A proline on a strand of an acylphosphatase from Methanomicrobiales lies at the centre of this site, with an aspartate a little earlier on the same strand and a helix alongside. The binder is a nanobody. All structures and binding changes here come from computation, and none has been observed experimentally.

Target: MERITAIARGRVQGVGYRHFVETCARATGVHGYVKNLPDGSVEMVAESSPASLSDFIRYAHARDNPGIHVEQIDVSPGPATGEYRGFRVEW

Starting nanobody: QVQLVESGGGLVQAGGSLRLSCAASGFSSGPYGAAWYRQAPGKEREWVAAISTSGSSTKYADSVKGRFTISRDNAKNTVYLQMNSLKPEDTAVYYCYVFGSDYYWGQGTQVTVSA

Numbering runs sequentially along each chain, not by an antibody scheme. The nanobody's A35, W47, A50 and Y97 surround the proline, target P77. CDR2 hydrogen-bonds to target D74 and V75, while CDR3 covers the helix. Replacements are always in the nanobody, and the starting sequence is the current lead.

The first variant combines A34D in CDR1 with Y103R in CDR3. A34 grazes target P77, and Y103 rests against target P50, A51 and S54. In their presence, predicted binding appears greatly diminished. R103 forms a salt bridge with target E2, but A35 and W47 lose their hold on target P77, suggesting a shift that the new charge pair cannot repay.

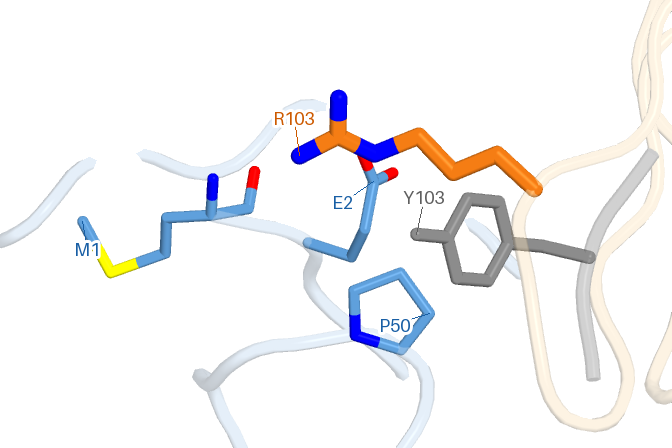
Y103R near target E2 and P50, with the old side chain gray, the new one orange and the target blue. Only one of the repeated predictions is pictured each time, with dashes for its possible hydrogen bonds; the text goes by what most predictions agree on, which may be fewer bonds.

A50V and T53I both alter CDR2. A50 touches target P77, while T53 pairs with the backbone of target V75. Swapping them in is expected to leave a much weaker binder. The model cannot place it reliably. Valine may crowd the proline, and isoleucine lacks threonine's hydrogen-bonding hydroxyl.

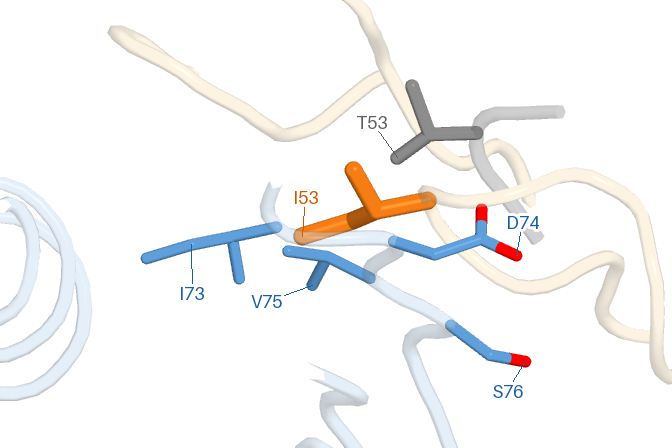
T53I beside target I73 through S76.

Next come G100N and S101T in CDR3. G100 skims target S54 and I57, and the S101 backbone bonds to target S54 and R58. Predicted binding is roughly preserved. T101 keeps the bond to R58 and leans against it, while N100 contributes little, so modest polar side chains seem tolerated here. The lead is unchanged.

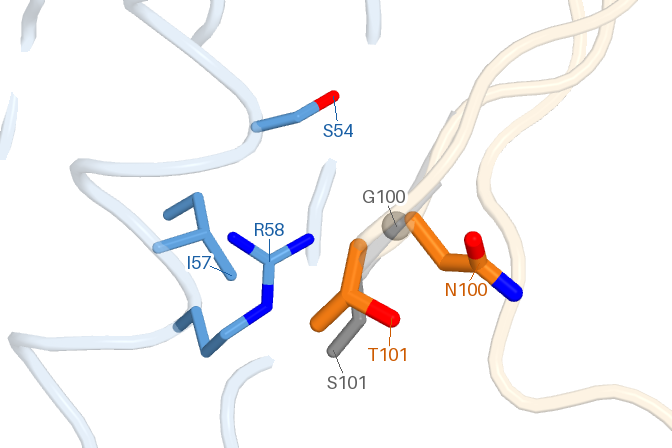
G100N and S101T near target S54, I57 and R58.

A50M replaces the alanine against target P77, and D102E a CDR3 residue whose backbone bonds to target S54. With both, modelled binding goes down sharply. M50 meets target S76 instead, E102 loses its bond, and A35 and W47 let go of the proline. The longer methionine plausibly pries this region apart.

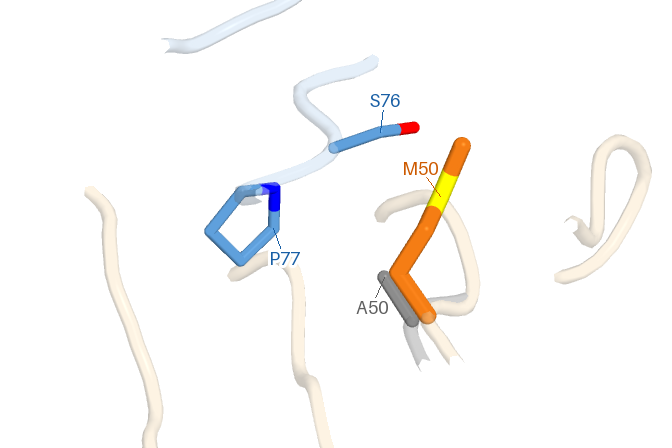
A50M beside target S76 and P77.

S52L changes a CDR2 serine bonded to target D74, and Y103V changes the ring lying over the helix. In their presence, computed binding appears much reduced. No dependable complex emerges. Leucine cannot hydrogen-bond to the carboxylate and valine covers less surface, so either could be responsible.

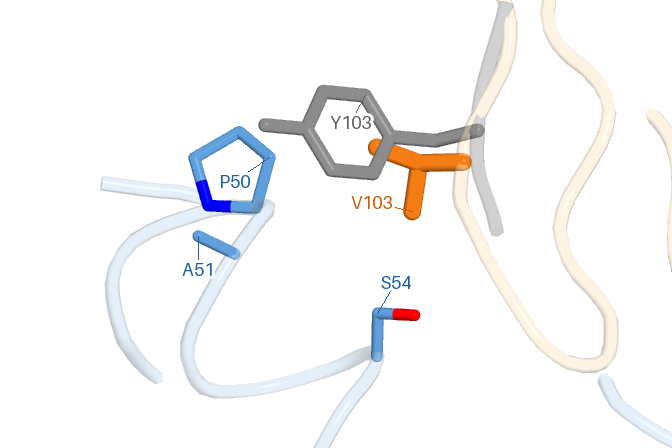
Y103V near target P50, A51 and S54.

Y97K and F99Y alter CDR3. Y97 touches target P77 and bonds to target E2, while F99 sits among target I4, L53, S54, I57 and V75. The swap is predicted to give a far weaker binder. K97 and Y99 both engage E2, but K97 leaves P77 and Y99 leaves L53 and V75. Polar contacts seem a poor trade for this nonpolar fit.

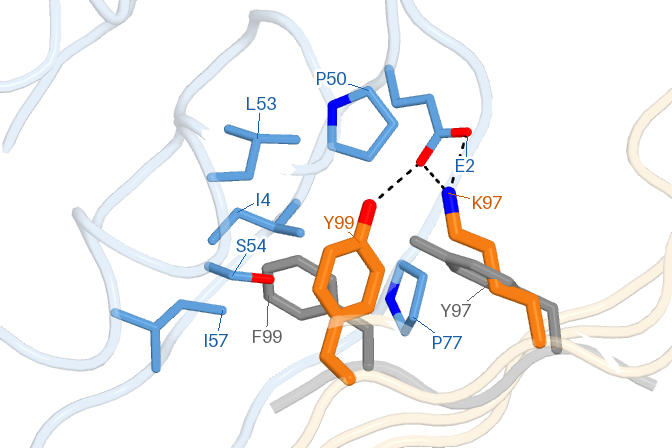
Y97K and F99Y among target E2, I4, L53, I57 and P77.

The next variant carries S54Y and S101Q. The nanobody's S54, in CDR2, bonds to target D74 through both side chain and backbone, and S101 bonds to the helix. Predicted binding is enhanced. Y54 keeps the backbone bond and lies across target Q72 and D74, while Q101 retains only the bond to target S54. The ring's added coverage is the likelier cause, though neither replacement is tested alone. This becomes the current lead.

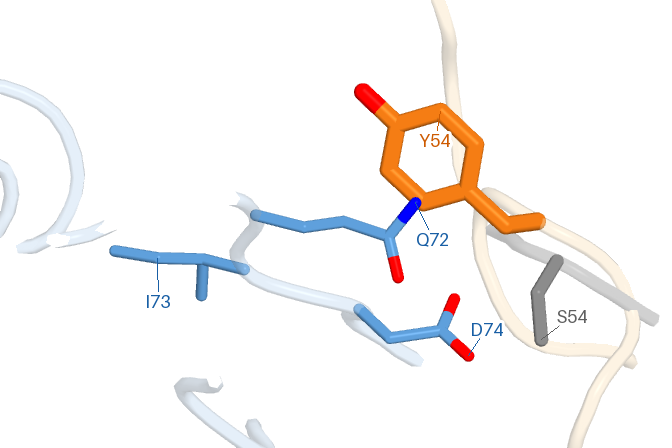
S54Y beside target Q72, I73 and D74.

A34Q enlarges the alanine at the fringe of target P77, and T53N replaces the threonine against target D74 and V75. With these, expected binding drops steeply. N53 keeps the hydrogen bonds but no longer nestles against D74, and A35 loses P77. Shape may matter here as much as bonding.

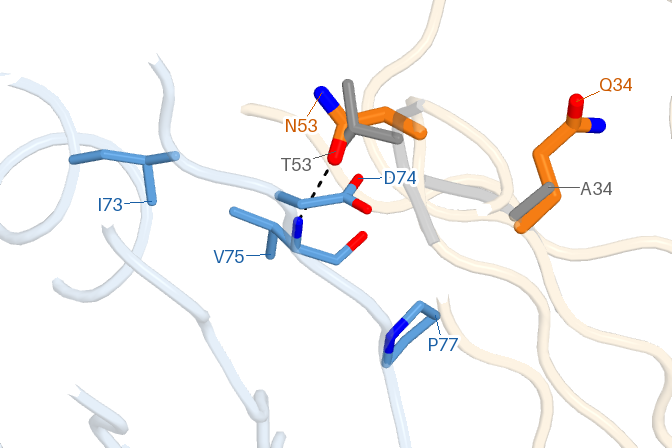
A34Q and T53N near target D74, V75 and P77.

Y54H changes the ring over target Q72 and D74, and Y103V the ring over target P50 and A51. In their presence, modelled binding appears strongly diminished. H54 keeps the same partners, whereas V103 trades target A51 for E2, and T53 loosens against D74. Y103V has now featured in two large losses, which casts suspicion on it without clearing the histidine.

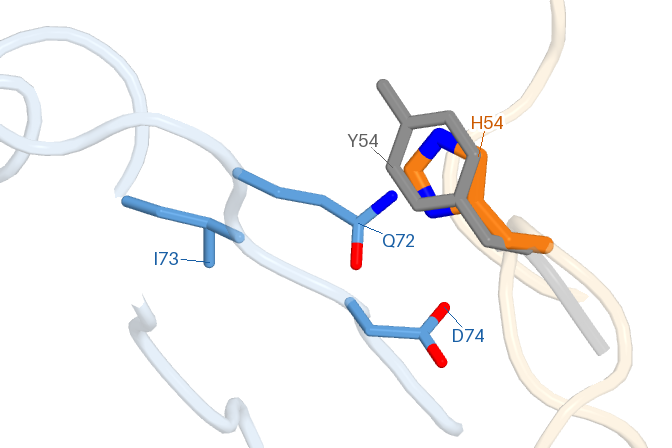
Y54H beside target Q72, I73 and D74.

A34L replaces the alanine near target P77, and S52K the serine bonded to target D74. Swapping them in is expected to leave a much poorer binder. Its position on the target is uncertain. Lysine could complement the aspartate's charge, but may be too long for this spot, and leucine adds bulk of its own.

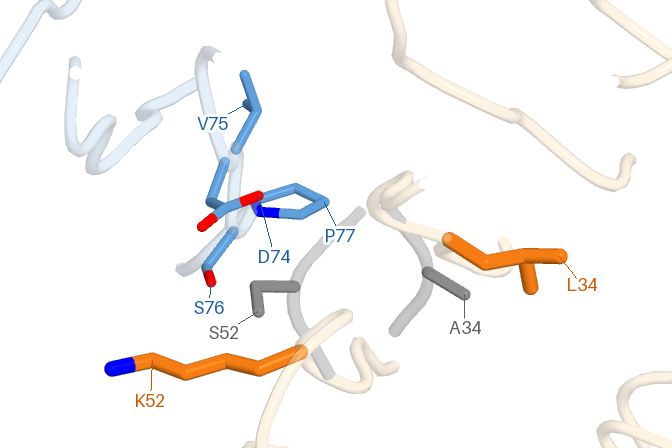
A34L and S52K along target D74 through P77.

A50L comes with Y54I, changing the residues against target P77 and against target Q72 and D74. Predicted binding is greatly diminished, with no trustworthy arrangement of the pair. Crowding at position 50 would fit the valine and methionine results, though losing the flat ring at 54 may also count.

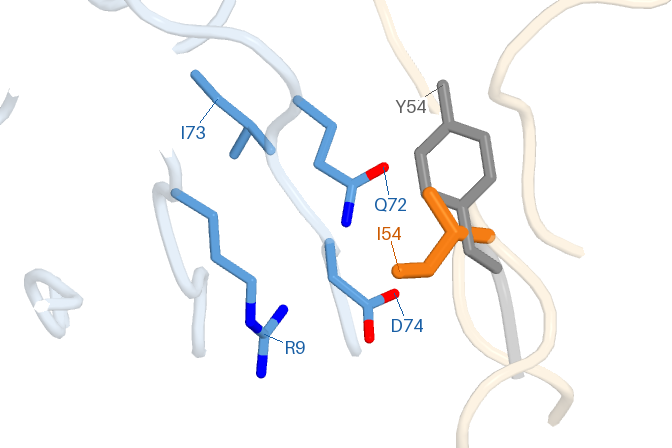
Y54I near target R9, Q72 and D74.

F99I replaces the ring among target I4, L53, S54 and V75, and Q101S restores serine where glutamine's backbone bonds to target S54. With both, computed binding goes up. I99 gives up V75 but reaches target I57 and P77, and S101 bonds to and touches target R58. Y97 releases target E2, which framework residues Y37 and R45 now engage through a hydrogen bond and a salt bridge. A compact, branched side chain may seat better between helix and strand, although the credit is shared. This is now the current lead.

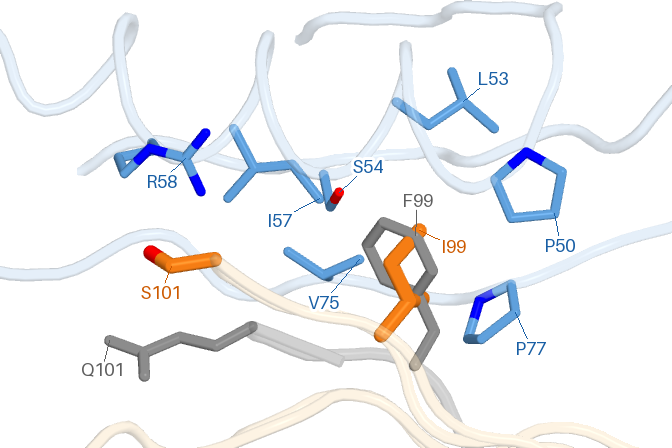
F99I and Q101S among target L53, I57, R58 and P77.

Y97R replaces the ring now spanning target P50 and P77, and S101T the serine at target R58. In their presence, predicted binding appears far lower. The model settles on no reliable complex. Since T101 was tolerated in an earlier background, the charged residue between two prolines is the likelier culprit.

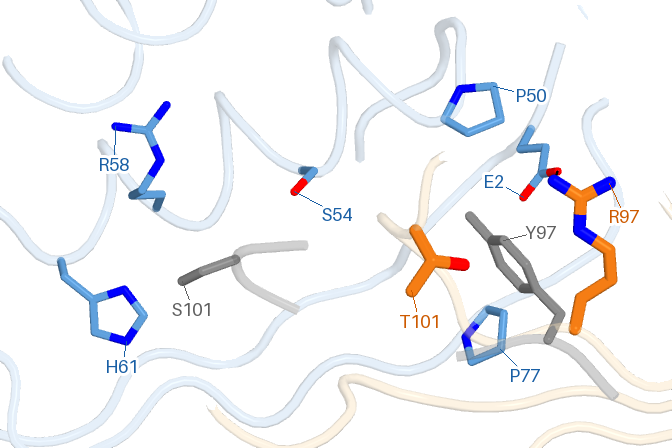
Y97R and S101T near target P50, R58 and P77.

S56M changes a CDR2 serine bonded to target D74, while Y97N changes the ring between the target's prolines. The swap is expected to produce a much weaker binder. M56 touches target R9 and D74 without the hydrogen bond, N97 leaves both prolines, and Y37 and R45 lose target E2. New CDR3 backbone bonds to target S54 apparently cannot compensate.

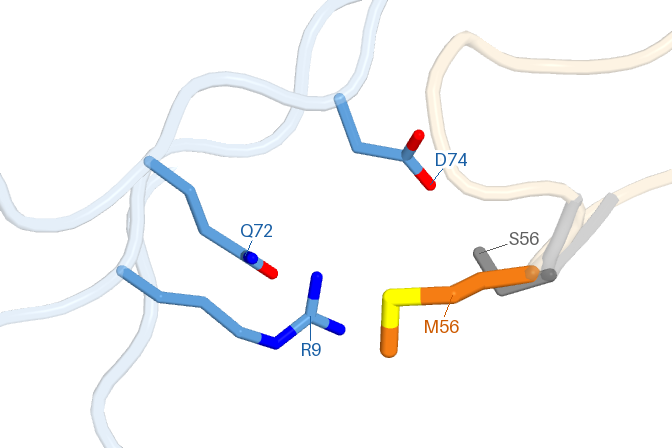
S56M near target R9, Q72 and D74.

S52L is paired with G100D. S52 bonds to target D74 and touches target S76, while G100 only brushes the helix. Modelled binding is severely diminished, and the placement is unreliable. As with the earlier replacements at 52, a large side chain probably disrupts the fit at D74, though D100 may contribute.

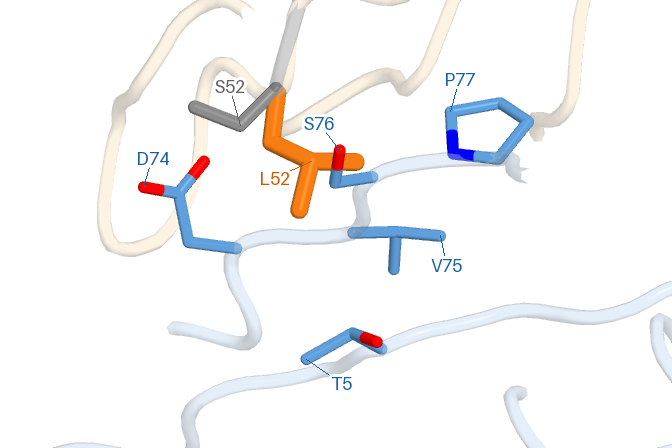
S52L along target D74 through P77.

S57H changes a CDR2 serine that grazes target S76, and Y97I changes the tyrosine against target P50 and P77. With these, predicted binding falls a long way. No credible binding geometry results. If position 97 is responsible, nonpolar character alone is insufficient, perhaps because the prolines favor an aromatic face.

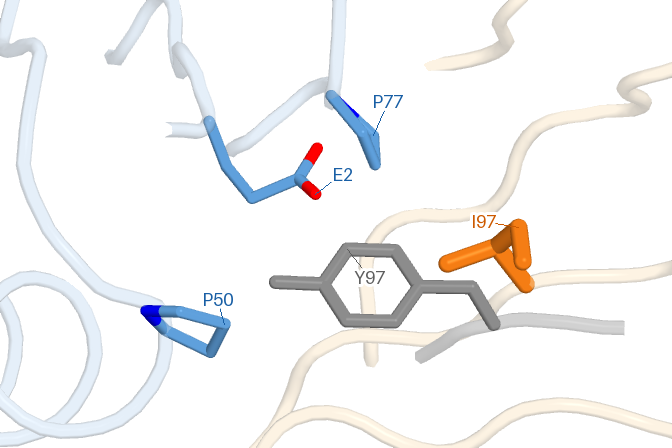
Y97I near target E2, P50 and P77.

S57Y and G100L enlarge residues at the margins of target S76 and the helix. In their presence, computed binding appears greatly diminished. Neither new side chain makes much contact, while Y97 loses target P50 and S101 loosens against target R58. These changes hardly explain so large a drop, though leucine may restrict a loop that glycine leaves flexible.

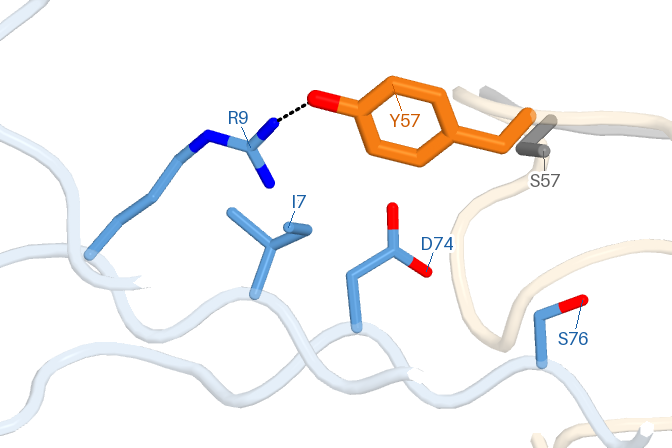
S57Y near target I7, R9, D74 and S76.

The best design is the current lead, which differs from the start by S54Y and F99I. It is predicted to bind far better, with a confidently modelled interface.

Final nanobody: QVQLVESGGGLVQAGGSLRLSCAASGFSSGPYGAAWYRQAPGKEREWVAAISTYGSSTKYADSVKGRFTISRDNAKNTVYLQMNSLKPEDTAVYYCYVIGSDYYWGQGTQVTVSA

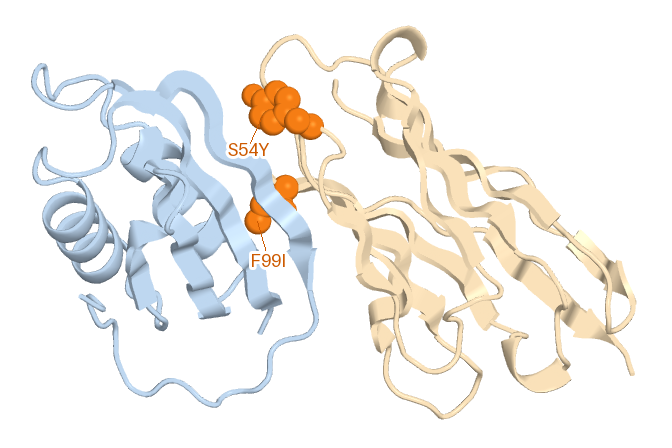
The final complex, with the target pale blue, the nanobody pale orange and the changed side chains as orange spheres.

The predictions favor a close fit around target P77, with alanines at nanobody positions 35 and 50, W47 alongside and an aromatic ring at 97. Target D74 and V75 suit small hydroxyl residues at 52, 53 and 56, backbone pairing from 53, and tyrosine at 54 reaching target Q72. The nonpolar patch at target I4, L53 and I57 suits isoleucine at 99. Y103 covers target P50 and A51, a small polar residue at 101 meets target R58, and Y37 and R45 engage target E2.

The predictions disfavor enlarging nanobody positions 34, 50, 52 or 57, removing the rings at 97 or 103, and gaining a salt bridge at the cost of contact with the proline. Because replacements come in pairs, each single-position preference remains an inference.